Q: The target is a DUF3067 family protein from Trebouxiophyceae, possibly a single domain of it: MEKARLRLSRTFETPSISGQELRDLIVEKWGRSYDTRLHKRGQRMYLQIMWKFLEQRSFHLNENEYQAQLDAVAEYLTLWRVGPTVRAAIRSAPPRGPGYTGGGGARAVSIPLDVQVDGARSGEWDSF

The starting binder is this nanobody: EVQLVESGGGLVQAGGSLRLSCVASGINIEDYMMAWYRQPPGNERDWVATILDGFTLYADSVKGRFTVSRDNAKNTLYLQMNSLEPEDTATYYCWDNYHSIWGQGTLVTVSS

Structure prediction before any mutation:
Amino acid sequence: MEKARLRLSRTFETPSISGQELRDLIVEKWGRSYDTRLHKRGQRMYLQIMWKFLEQRSFHLNENEYQAQLDAVAEYLTLWRVGPTVRAAIRSAPPRGPGYTGGGGARAVSIPLDVQVDGARSGEWDSF
Amino acid sequence: EVQLVESGGGLVQAGGSLRLSCVASGINIEDYMMAWYRQPPGNERDWVATILDGFTLYADSVKGRFTVSRDNAKNTLYLQMNSLEPEDTATYYCWDNYHSIWGQGTLVTVSS
């Protein structure tokens, strides 16, 4: 029973993801608490893991602000049921994470999200 | 470049209401995760509310009393604050996640 539950859990990974789990995935994969961004471009939502990070002296948020932002990001990922997508994308990403490239550029890790956008549905979330 | 300008703060008695505005320029707020934070006197900045693509999230302390919204045509983020309590006294800041930009803040003082 327990082994079957574990295998099923791994096959149909929990759609919810907490801010702490998202942070742990990023840190385990790339070693730093990297900044995250959500944005919509056209009809597609993107999660980006940016090259700036909390442990950096010049980072624009303190620990509490960073965690609050990451918790909000994770709530949206949970709402959209894309926790498994994000886990898989981070786990399968190259070990070379976000960072500055030679020649003065920078590279984020960009994860496209399969989000169903419905104007009526989006408005109803706040009402209920 | 990118700017966020908050307004609408002021002095209000407990139980009262205020509506804060955050006018954005240099970006289209429709596409980005936007948030309100507040900084009580002598304390760290606390998260209040977040909006992205019509979905809203609220801190437990304001849920049911505050409503975040936006008017995309005016490129303006709003915070409607009802049933205000003295503990809501703070400088309120607008935050743009994507560009990592704060506004200058607007002071709300709630008197007993």

A: The structures and outcomes discussed here are computational predictions, judged at the binding interface, and none is measured.

Q: Numbering sequentially along each chain, what do the binder edits T56R and N97T do?

A: They leave the ranking about level, so the parent sequence, the best design so far, stays. Binder T56 only grazes target Y76, whereas R56 rests against target D126. Binder N97 hydrogen-bonds to target Q69 and the backbone of T36 and L38, and packs against R37; T97 merely leans on Q69. The new contact may offset the lost ones.

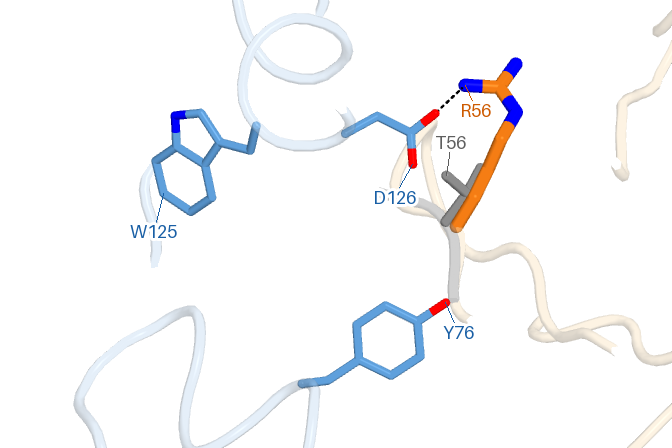
T56R is shown with the old side chain gray, the new one orange, and target Y76, W125 and D126 blue. Only one of the repeated predictions is pictured each time, with dashes for its possible hydrogen bonds; a bond that most other predictions lack is treated as absent in the text.

Q: How about T56Y with L57N?

A: That is a large predicted loss. Binder L57 lies against target A72, E75 and Y76, a helical surface that polar asparagine may suit poorly. The variant has no reliable predicted placement, so its contacts are unknown and either edit could be responsible.

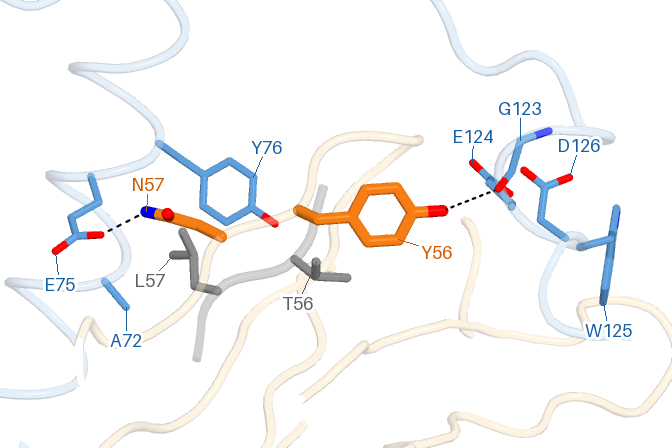
L57N and T56Y appear near target A72, E75, Y76 and W125.

Q: And L57F with Y98W?

A: The calculation strongly disfavors them and finds no dependable binding geometry. Binder Y98 normally fits against target R37 and H39. Both edits enlarge side chains already in contact with the target, so crowding is plausible.

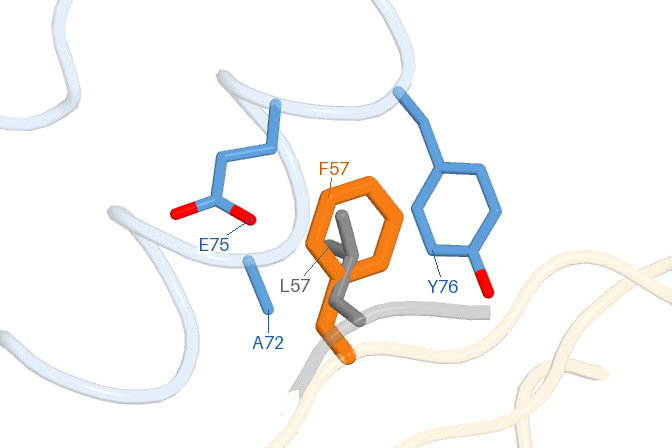
L57F is drawn with target A72, E75 and Y76.

Q: What follows from D53N and N97R?

A: The variant ranks far lower, and its position on the target is uncertain. D53N removes the charge behind a salt bridge to target K40. N97R puts a long, positive side chain where asparagine sits beside target R37, which might repel it.

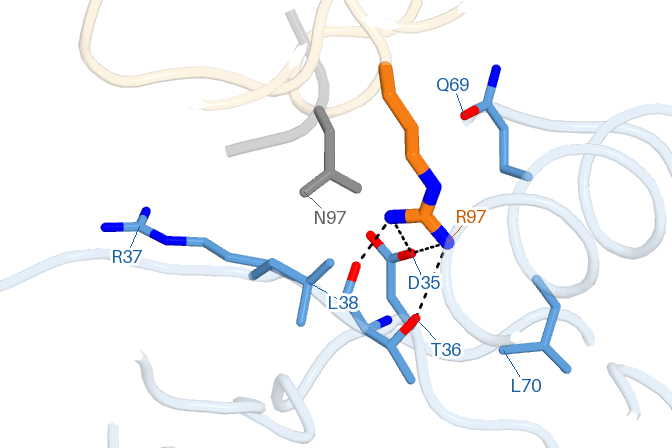
N97R is shown among target T36, R37, L38 and Q69.

Q: This round combines I51K, L57A and N97D. What happens?

A: It is predicted to bind much worse, with no trustworthy arrangement to inspect. Binder I51 hardly reaches target Y76, but lysine there could disturb the nanobody's own packing. Alanine removes most of binder L57's hydrophobic surface, and aspartate cannot donate the side-chain hydrogen bonds that binder N97 offers the target backbone.

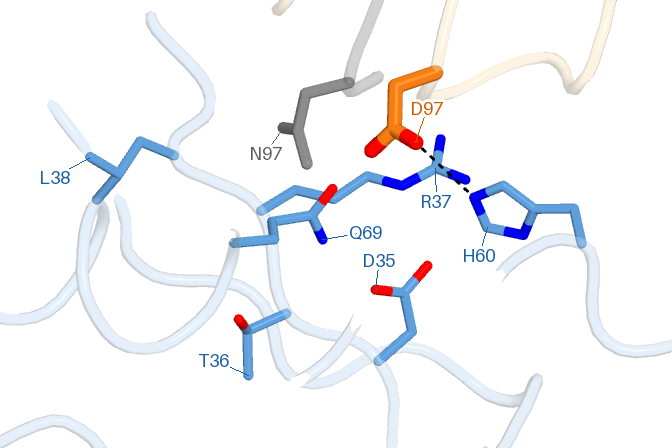
N97D appears beside target T36, R37, L38 and Q69.

Q: What of Y32A, D53V and L57P?

A: They are predicted to destabilize the complex greatly, and the new contacts cannot be established. The binder gives up the ring that meets target H39, the charge that pairs with target K40 and the leucine against the target helix. Proline may also distort the backbone.

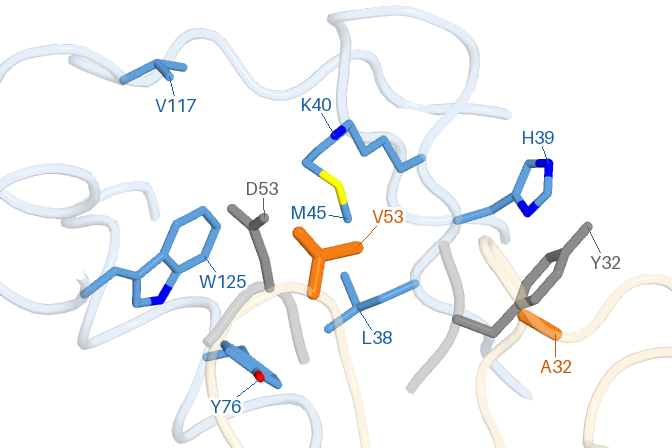
D53V and Y32A are drawn near target H39, K40 and M45.

Q: How do I51M and L52W fare?

A: They rank far lower. Binder L52 nestles among target L38, M45, Y76 and W80, and its backbone hydrogen-bonds to Y76. Tryptophan may be too large for this hydrophobic pocket, though the variant is placed too uncertainly to show a clash.

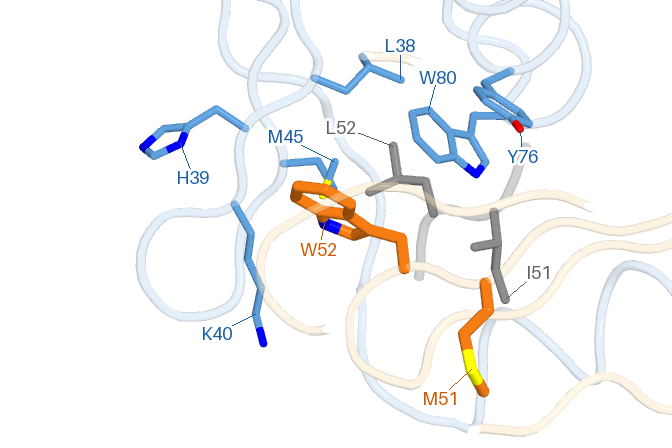
L52W and I51M are shown with target L38, M45, Y76 and W80.

Q: And G54P together with L57Y?

A: The pair is strongly disfavored and yields no convincing complex. Binder G54 has no consistent target contact, but proline could restrict the turn that positions its neighbors. Tyrosine may also fit poorly where binder L57 meets the target helix.

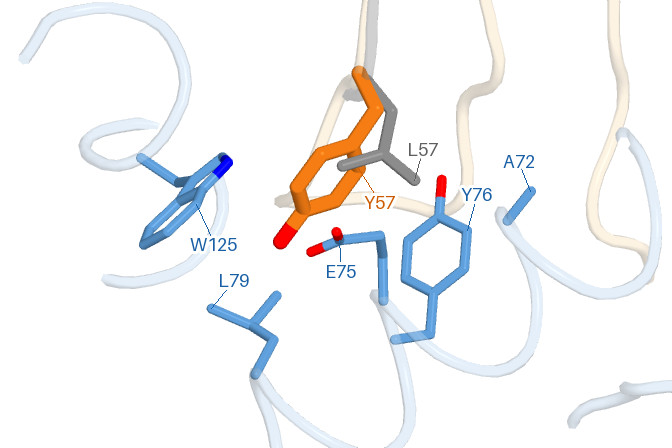
L57Y, overlaid on the parent sequence's pose, appears with target A72, E75, Y76 and L79.

Q: What if D53N is paired with L57F?

A: This is a predicted loss, though milder than in the earlier rounds containing either edit. The binding geometry is again unclear; losing the charge opposite target K40 or adding bulk near target Y76 could explain the result. The starting design is still the parent sequence.

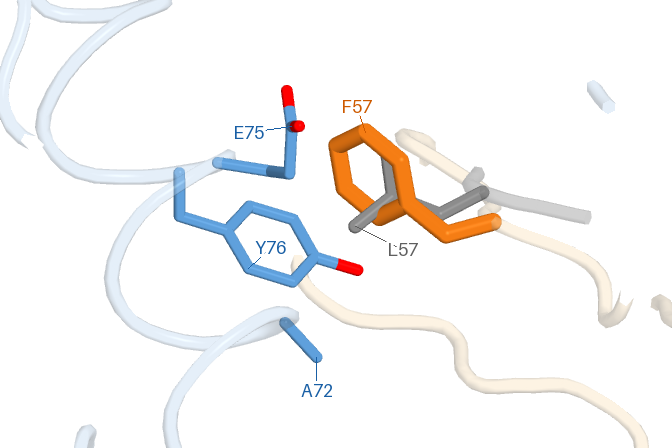
L57F is shown beside target A72, E75 and Y76.

Q: What do F55V and T56A do?

A: They bring a large predicted gain, and both enter the parent sequence. Binder F55 contacts target Y76, L79 and S122, while V55 keeps only the packing and backbone hydrogen bond with Y76. Binder A56, like the threonine, just brushes that tyrosine. The contacts do not explain the gain; perhaps smaller side chains let the CDR2 loop settle more easily.

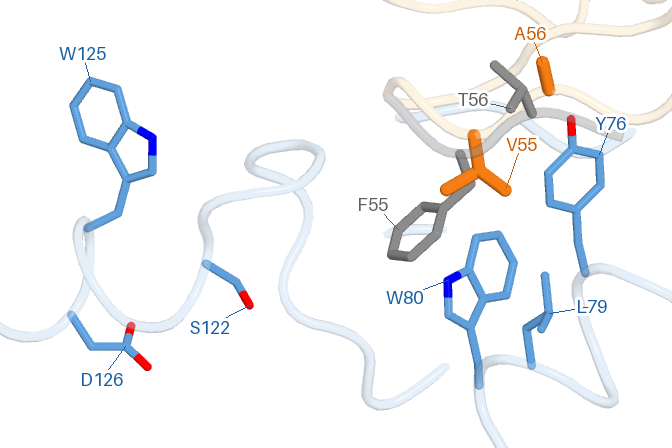
F55V and T56A are drawn with target Y76, L79 and S122.

Q: On that parent sequence, how do I51M and N97Q compare?

A: The prediction is essentially unchanged, and neither is kept. Binder M51 remains marginal to the interface. Binder Q97 preserves asparagine's contacts, adding a hydrogen bond to the backbone of target L38 and packing against Q69, but binder W102 loses touch with target L61. Tolerance of I51M here suggests that L52W drives their earlier joint loss.

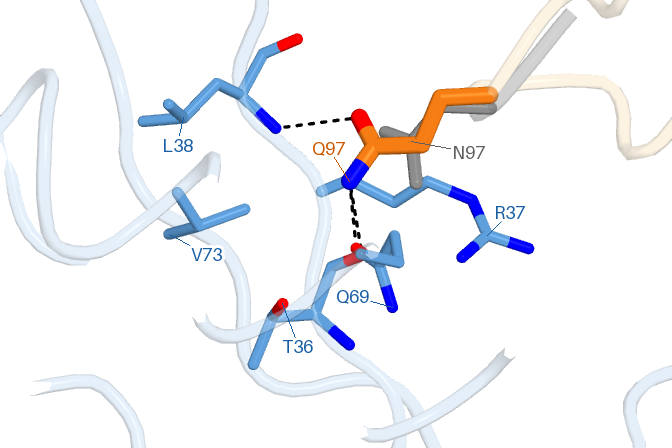
N97Q appears with target T36, R37, L38 and Q69.

Q: What about D31L and A56Q?

A: They are predicted to stabilize the complex and are carried forward. Binder residue 31 keeps its backbone-to-backbone hydrogen bond with target K40, which needs no particular side chain. Binder Q56 skims target W125 instead of Y76, and binder N97 loses a backbone hydrogen bond to target R37. These shifts offer no clear reason for the gain.

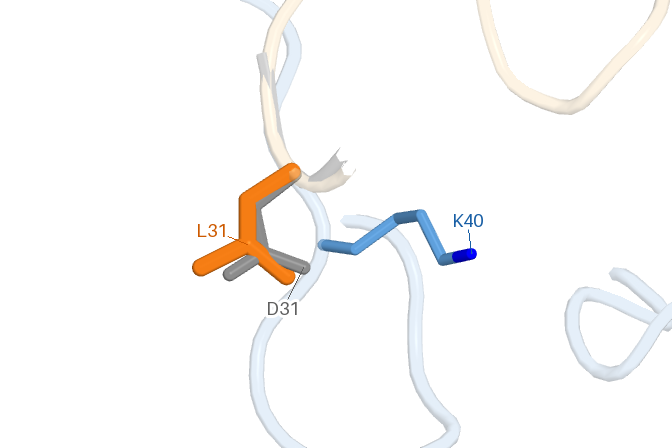
D31L is shown next to target K40.

Q: How does the round with D53H, G54T and S100T turn out?

A: It ranks far lower, so the parent sequence stands. Binder H53 touches target V117 in place of the salt bridge to K40, while binder T54, like the glycine, finds no lasting partner. Binder T100 still meets target H60 but lacks serine's hydrogen bonds to R37 and H60. Binder L31 gains packing against target K40. The lost salt bridge is a likely contributor, though it is not isolated.

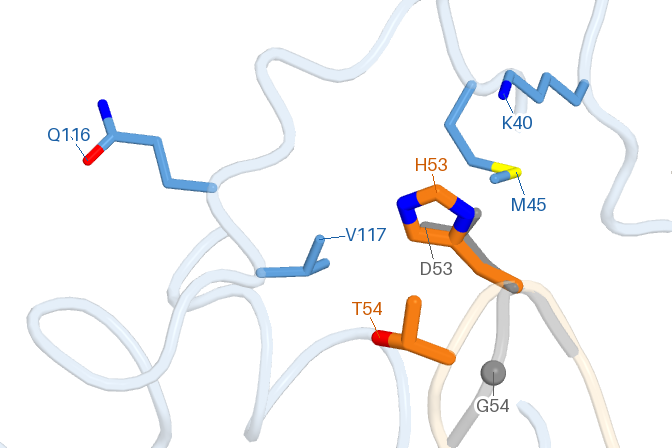
D53H and G54T are drawn with target K40, M45, Q116 and V117.

Q: And Y32S, Y98F and S100P?

A: The calculation favors them, and all join the parent sequence. Binder S32 gives up tyrosine's packing against target H39 and scarcely reaches L38. Binder F98 retains the backbone hydrogen bond to target R37 and the packing against R37 and H39, so the hydroxyl seems dispensable. Binder P100 rests on target H60 without serine's hydrogen bonds, making their loss a weaker explanation for the previous round.

Elsewhere, binder M33 gains contact with target Q69, and binder W102 hydrogen-bonds to the backbone of target H60. A small repositioning may underlie the gain, but no single edit can be credited.

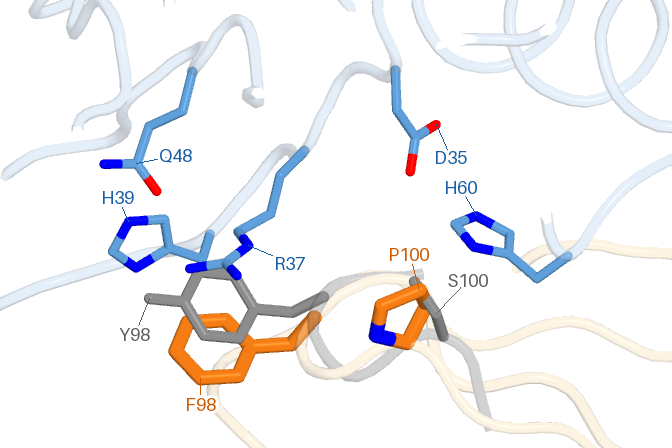
Y98F and S100P appear with target R37, H39 and H60.

Q: What comes of L52V and D53G?

A: The variant is predicted to bind much worse and cannot be positioned reliably. Valine may underfill the pocket formed by target L38, M45, Y76 and W80, and glycine offers no charge to target K40.

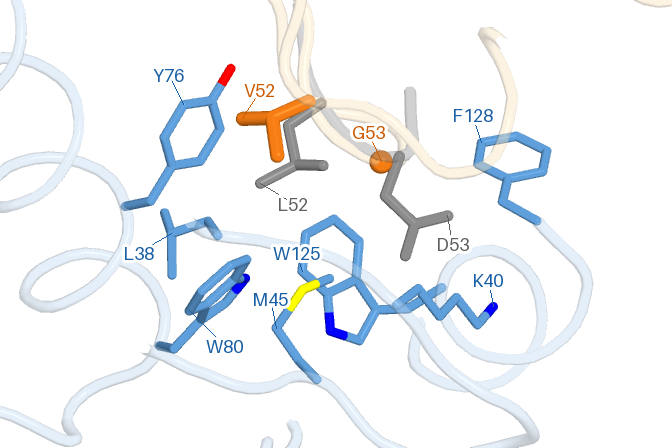
L52V and D53G, overlaid on the parent sequence's pose, are shown with target L38, K40, M45, Y76 and W80.

Q: How about I51L, G54W and F98E?

A: They give a large predicted loss, with no dependable structure, and are dropped. I51L is a conservative edit at a marginal position, but tryptophan may strain the glycine turn. Glutamate could in principle pair with target R37, yet it removes the ring that lies against R37 and H39.

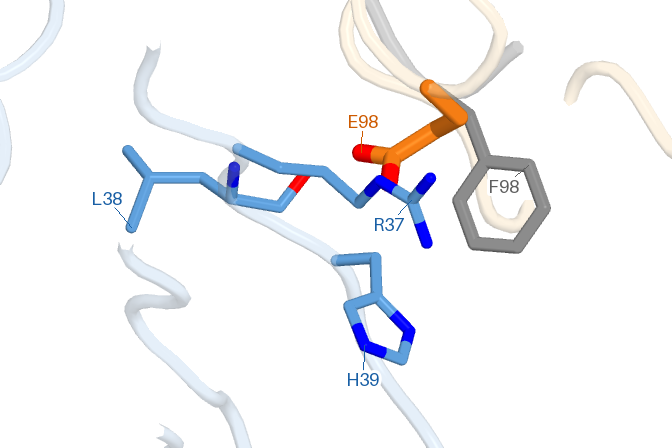
F98E, overlaid on the parent sequence's pose, is drawn with target R37, L38 and H39.

Q: Which design ranks highest overall?

A: The one carrying D31L, Y32S, F55V, T56Q, Y98F and S100P ranks far above the start and has a confidently predicted interface: EVQLVESGGGLVQAGGSLRLSCVASGINIELSMMAWYRQPPGNERDWVATILDGVQLYADSVKGRFTVSRDNAKNTLYLQMNSLEPEDTATYYCWDNFHPIWGQGTLVTVSS

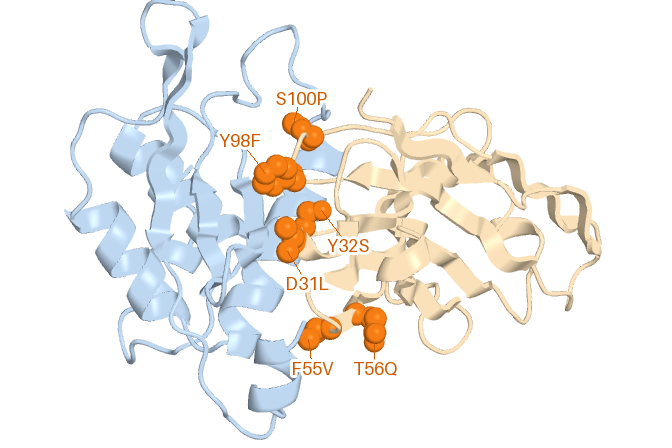
The whole final complex shows the target in pale blue, the binder in pale orange and the side chains that differ from the start as orange spheres.

Q: What does this target want from a binder?

A: The predictions favor moderately sized hydrophobic side chains around target Y76: binder L52 in the pocket, L57 against the helix and V55 alongside, supported by M33 and T50. They also favor a negative charge at binder position 53, opposite target K40.

Along the target strand from T36 to H39, they favor a neutral hydrogen-bonding side chain at binder position 97 and a phenylalanine-sized ring at 98. Binder W95, P100 and W102 cover the target loop at H60 and L61. In the framework, binder E44 meets target N64, binder Y37 and R45 meet target E65, and binder W47 meets target A68, though no round varies these. Binder positions 31, 32, 56 and 100 accept quite different side chains.

The calculation disfavors every variant that replaces binder L52, D53, G54 or L57, or puts a charge at 97 or 98. Those edits always come with others, so individual blame is an inference, but the predictions favor keeping those leucines, the salt bridge and the glycine turn intact.